Mutating a nanobody against an HD/PDEase domain-containing protein

The target was an HD/PDEase domain-containing protein from Bacteria candidate phyla.

Target sequence: MKSLNQVKKEQFQIQRAIRFLIDCCLNREGDQKIANPKPVVMHSLRIGFDLLKRGYVKDIVIGAILHDVEEDAGVSIKEIEKRFGKKVAKIVEAVSYDPNIADNKERYLDTYKRIVKAGRDAIIVSVADHIDNADYYKYIKSKLTKKEVYEMWRVFFKIVASKISDESIYQELKTKMKKL

Starting nanobody, numbered sequentially: QVQLQESGGGLVQAGGSLRLSCTTSGFLFNSSAISWFRQAPGEEREFVGAIFVRGTAADYADSVEGRFTISRDNAKNTFYLQMNSLKTEDTAVYYCARVYRGKFFYRSTEFVDVWGQGTQVTVSS

Every structure and every effect on binding described here was predicted by a model rather than measured.

The first candidate carried N30I/D113F, and its engagement with the target likely faded. Binder N30, in CDR1, had rested against target G74, while binder D113, in CDR3, had no stable partner. The mutant could not be placed reliably, and neither mutation could be blamed alone.

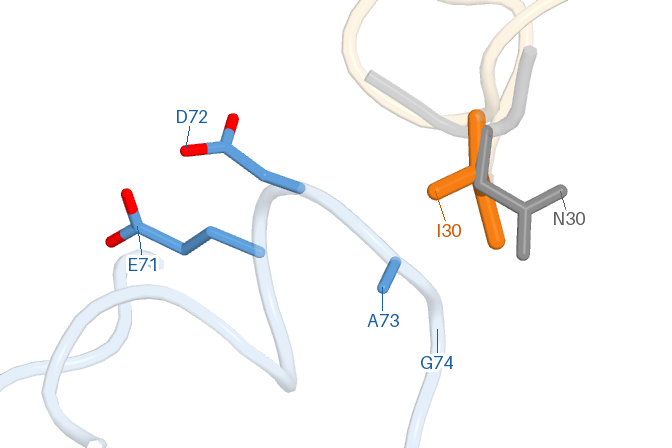
N30I near target E71, D72, A73 and G74, with the old side chain gray, the new one orange and target residues blue. These views use one predicted model apiece and draw its polar contacts as dashes; the text follows the consensus of the predictions, so the two can differ.

With S31Q, the complex was likely looser than with the starting design. The small CDR1 serine had sat against target D72. Glutamine may have been too long for that spot, though no dependable pose was available to check.

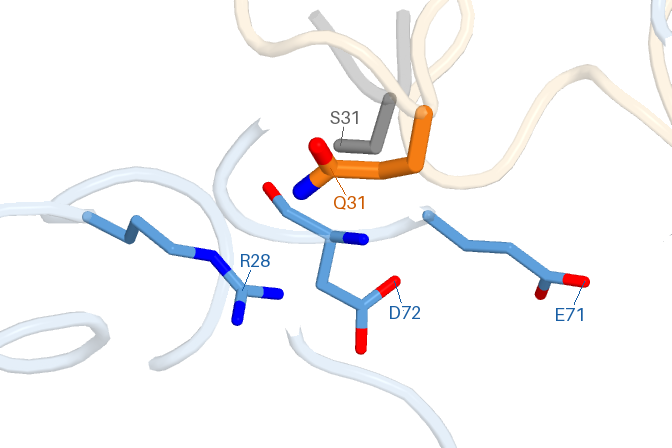
S31Q near target R28, E71 and D72.

The predicted grip of the R54N/A58F candidate loosened sharply. In CDR2, R54 had formed a salt bridge with target E70 and leaned on target P99, while A58 grazed target A102. Neutral asparagine cannot keep a salt bridge, a plausible cost, but the mutant's placement was uncertain.

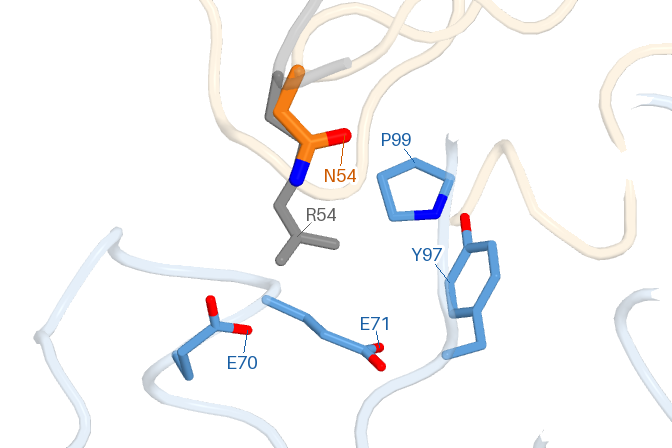
R54N near target E70, E71, Y97 and P99.

The model said S108L greatly weakened the interface. This CDR3 serine had lightly brushed target S142 and T145. No convincing pose emerged with leucine, whose greasy bulk probably suited those polar neighbours poorly.

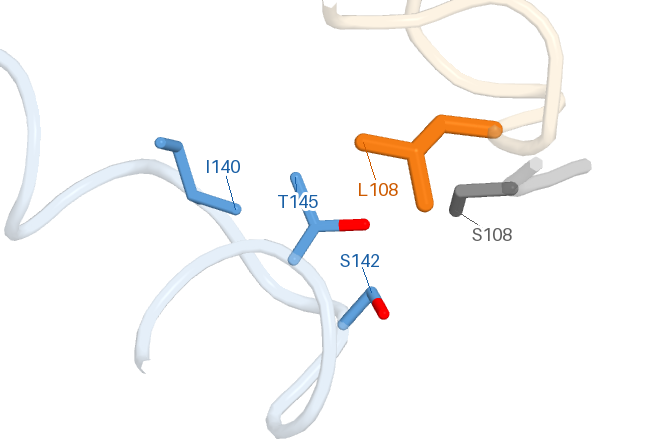
S108L near target I140, S142 and T145.

By the model's reckoning, F104W/S108D bound more strongly than the start, and it became the best design so far. Binder F104 had touched target Y108 and V149; tryptophan kept the former contact and made a backbone hydrogen bond to target N104. Binder D108 hydrogen-bonded to target S142 and T145, whose hydroxyls suit a carboxylate. Either mutation could have supplied the gain.

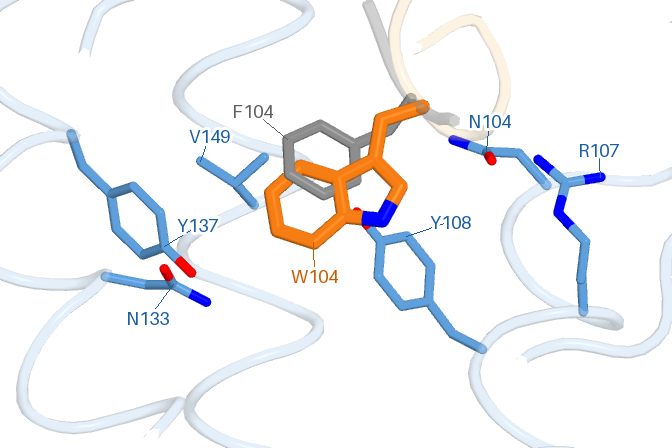
F104W near target N104, Y108, Y137 and V149.

Adding A58L likely intensified engagement, and it was carried forward. Like alanine, leucine only skimmed target A102, so its own contacts did not explain the result. The pose shifted, however: binder T56 gained a backbone hydrogen bond with target P99 and binder R54 met target E71, while binder N30 and A57 lost some packing. The benefit may have been indirect.

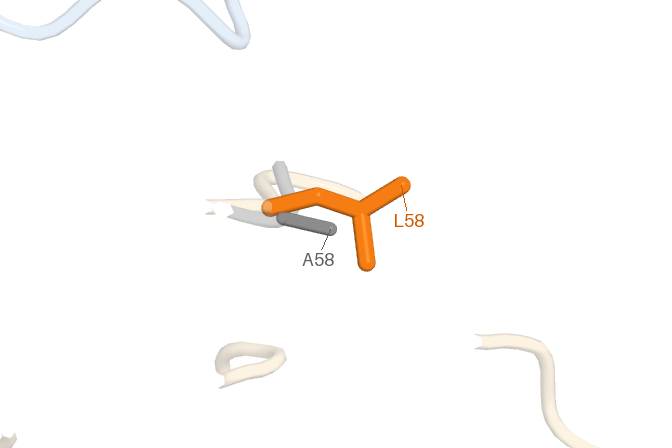
A58L, with the old binder laid onto the new pose.

The complex bearing Y106N/R107N was likely far looser than with the best design so far. Binder position 106 remained marginal beside target N104. Binder R107 had lain against target S142 and L144 and hydrogen-bonded to T145, whereas the shorter asparagine held nothing steadily. That lost reach probably mattered, although the pose also moved and CDR2 lost hydrogen bonds.

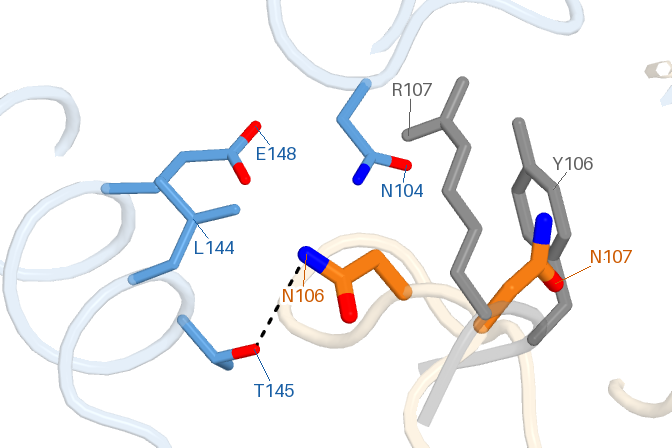
Y106N/R107N near target N104, L144, T145 and E148, with the old binder laid onto the new pose.

With N30R, the modelled grip neither tightened nor loosened, and the mutation was not kept. In the current pose, binder N30 hydrogen-bonded to the backbone of target E70 and E71 and touched A73. Arginine exchanged these for a salt bridge with target E70 and packing against G74, apparently an even trade.

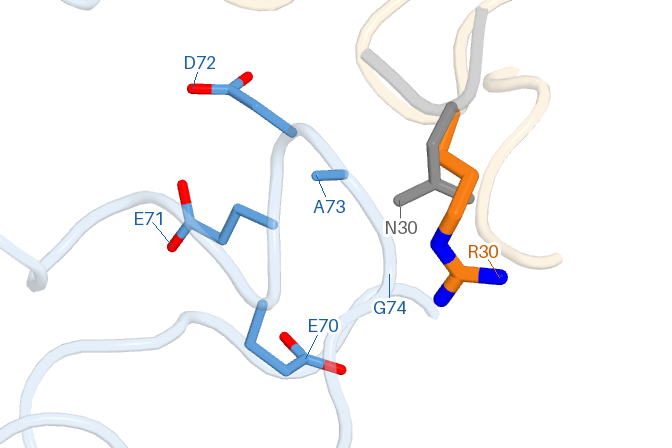
N30R near target E70, E71, A73 and G74.

According to the model, G55I/D108T weakened the interface severely. Binder G55 had just reached target P99 and N100, and binder D108 had nestled against target K141 and S142, hydrogen-bonding to their backbone. Losing the carboxylate or stiffening CDR2 could have hurt, but the mutant had no trustworthy pose.

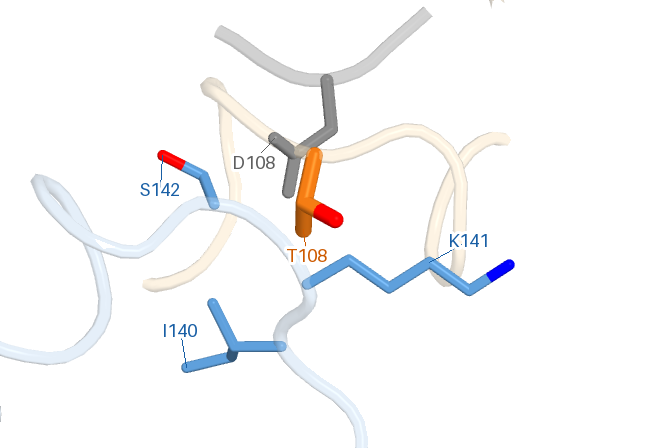
D108T near target I140, K141 and S142.

The model rated G55Y/T56A about as good a binder as the best design so far, which stayed in place. Binder Y55 hydrogen-bonded to target E71 and packed against Y97, P99 and R107. Binder A56 kept the backbone bond with target P99 but lost threonine's bond to target N100. Binder R107 and D108 also lost contacts, perhaps cancelling the gains.

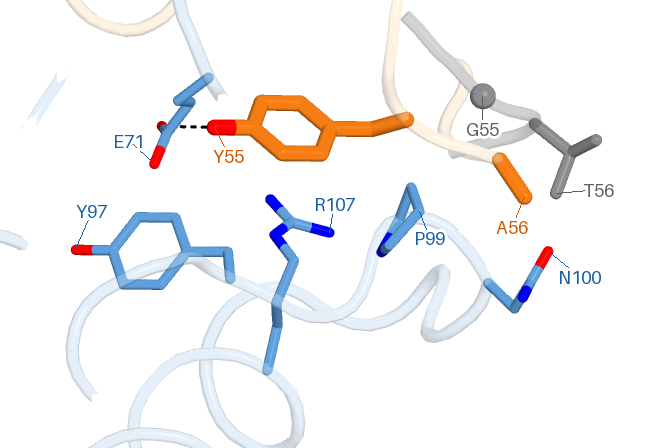
G55Y/T56A near target E71, Y97, P99, N100 and R107.

The F29K candidate's engagement likely remained steady, and it was set aside. The CDR1 phenylalanine had rested on target E29, while lysine hydrogen-bonded to the backbone of target C25. An aromatic ring seemed dispensable here.

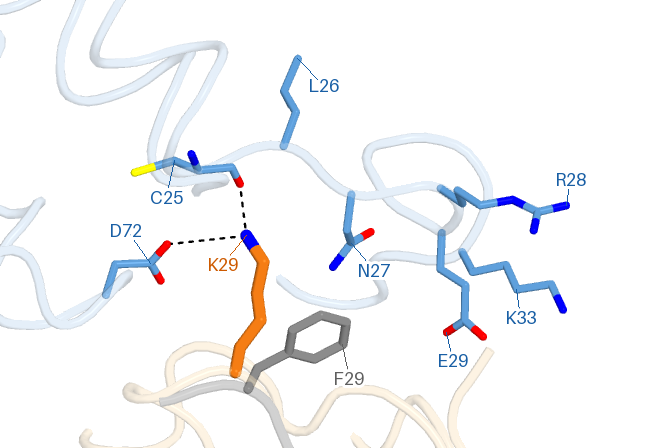
F29K near target C25, R28 and E29.

With N30Q/D108Y, the complex was likely much looser than with the best design so far. Both original residues had hydrogen-bonded to target backbone, N30 at E70 and E71, and D108 at K141 and S142. Larger side chains may have spoiled that close fit, though the model could not settle on a pose.

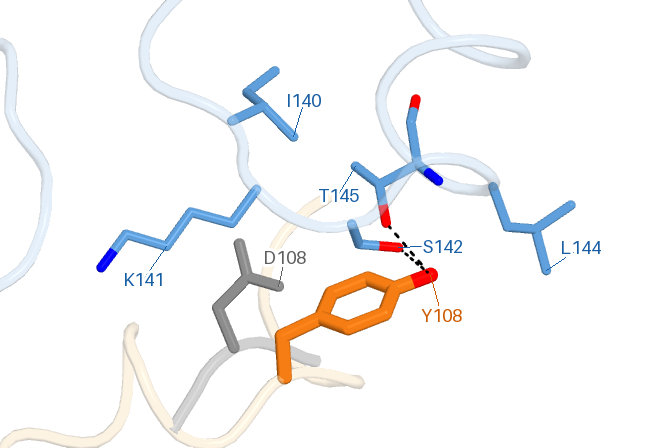
D108Y near target K141, S142 and T145.

The computed grip of S31G/A57S was essentially unchanged, and neither mutation was retained. Binder G31 replaced serine's packing against target D72 with a bond between backbones. Binder A57 had bonded to the backbone of target P99; serine bonded there and also to target I101 and R107. Extra hydrogen bonds may have gained little because they displaced bonds to water.

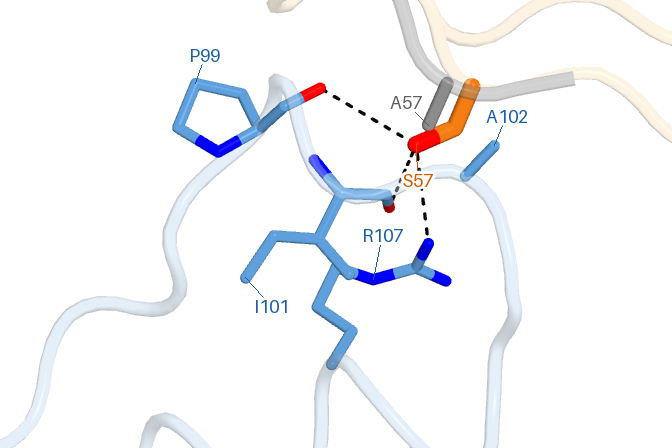
A57S near target P99, I101, A102 and R107.

The model said L58F/R101I weakened the interface. Binder position 58 still only grazed target A102. Binder R101, despite the nearby positive charge of target K38, had formed salt bridges with target D68 and D72 and touched V40. Isoleucine instead met target Y97 and made a backbone hydrogen bond to target R107. Losing the charge pairing was a plausible cause, though CDR2 contacts were also lost.

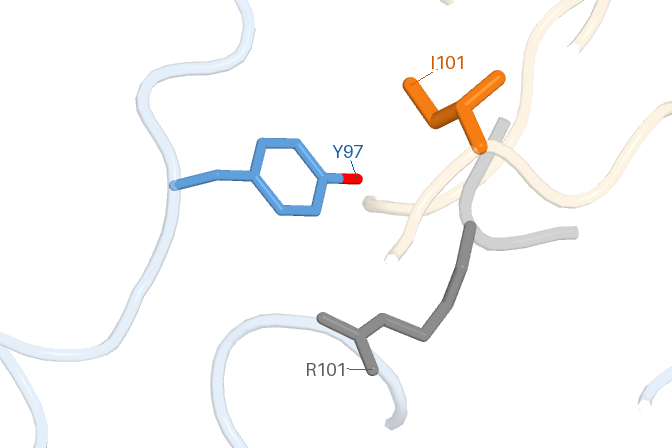
R101I near target Y97, with the old binder laid onto the new pose.

By the model's reckoning, W104H/D108A was a far weaker binder than the best design so far. Binder W104 by then lay among target K38, N133, Y137 and I140, whereas the smaller histidine packed against and hydrogen-bonded to target Y108. Binder A108 lost aspartate's bonds to the target backbone and hardly reached S142 and T145. Both losses could have contributed.

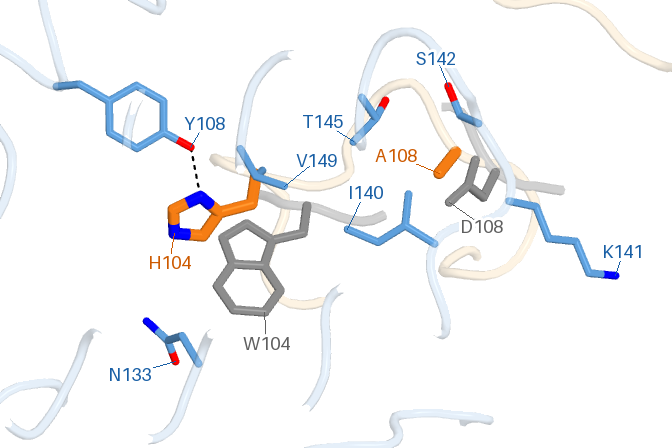
W104H/D108A near target Y108, N133, I140, K141 and S142.

With N30I/F105Y, engagement likely intensified, and both mutations were kept. Binder I30 traded asparagine's hydrogen bonds for packing against target D72 and A73, while binder Y105 preserved the ring's contacts with target P37 and I140. Binder R54 gained a bond to the backbone of target E71, and binder R107 a salt bridge with target E148. N30I had fared worse alongside D113F in the starting design, so its own contribution remained unclear.

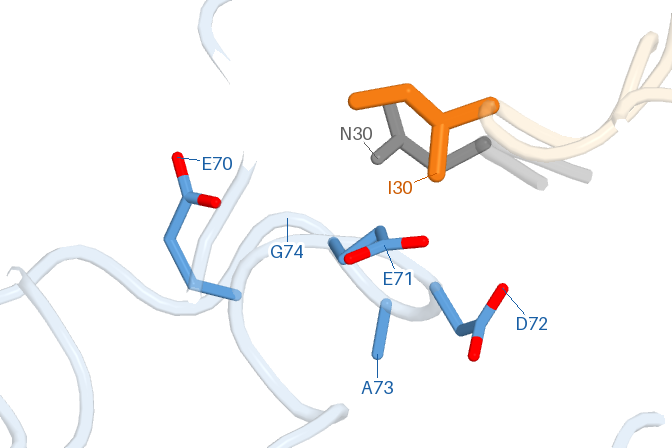
N30I near target E70, D72 and A73.

The complex bearing I30R was likely looser than with the best design so far, so isoleucine stayed. Arginine left target D72 and A73 to touch G74 and form a salt bridge and hydrogen bond with E70. Binder F29 lost its contact with target E29, and binder R54 its bond to target E71. The new charge pair apparently did not repay those losses.

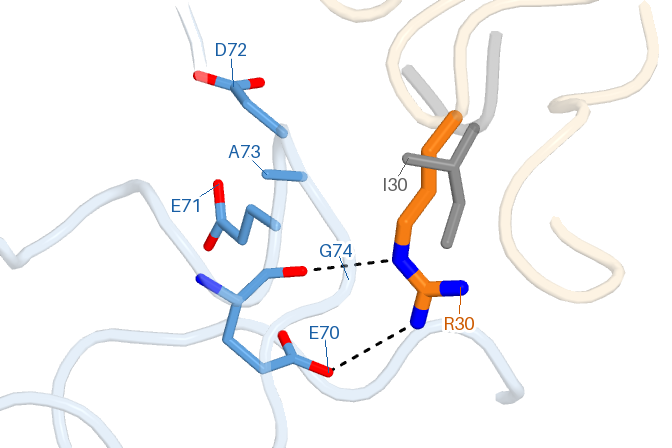
I30R near target E70, D72, A73 and G74.

The best design overall carried N30I/A58L/F104W/F105Y/S108D. It was predicted to bind far better than the start, with moderate confidence in its interface.

Final sequence: QVQLQESGGGLVQAGGSLRLSCTTSGFLFISSAISWFRQAPGEEREFVGAIFVRGTALDYADSVEGRFTISRDNAKNTFYLQMNSLKTEDTAVYYCARVYRGKWYYRDTEFVDVWGQGTQVTVSS

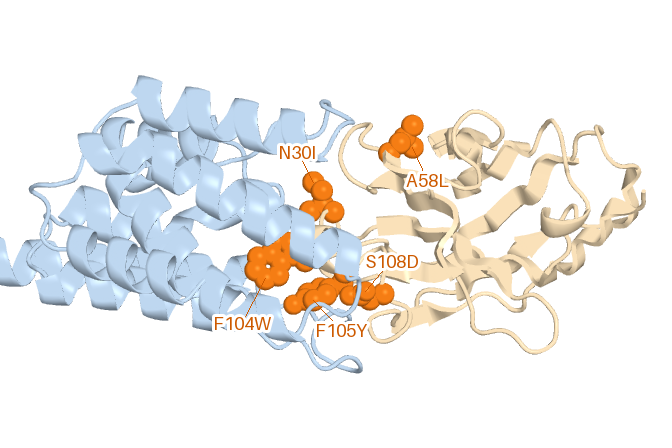
The final complex, with the target pale blue, the binder pale orange and side chains that differ from the start as orange spheres.

The predictions favored positive side chains facing the target's acidic patch: binder R54, K103 and R101 paired with target E70, E71 and D72, respectively, and binder R107 reached target E148 farther along. They also favored large aromatics in CDR3, with binder W104 against target Y136, Y137 and I140, and binder Y105 against target P37 and I140. Aspartate at binder 108 suited the target's K141 and S142 backbone. Every candidate that replaced it fared far worse, though each carried a second mutation. Leucine was preferred to alanine at binder 58, and isoleucine to arginine at 30.

Binder positions 29, 55, 56 and 57 tolerated some changes without benefit. The predictions favored keeping binder 31 small, avoiding leucine at 108, and not exchanging the arginines at 54, 101 and 107 for shorter, neutral residues, although the evidence on those arginines came only from paired mutations.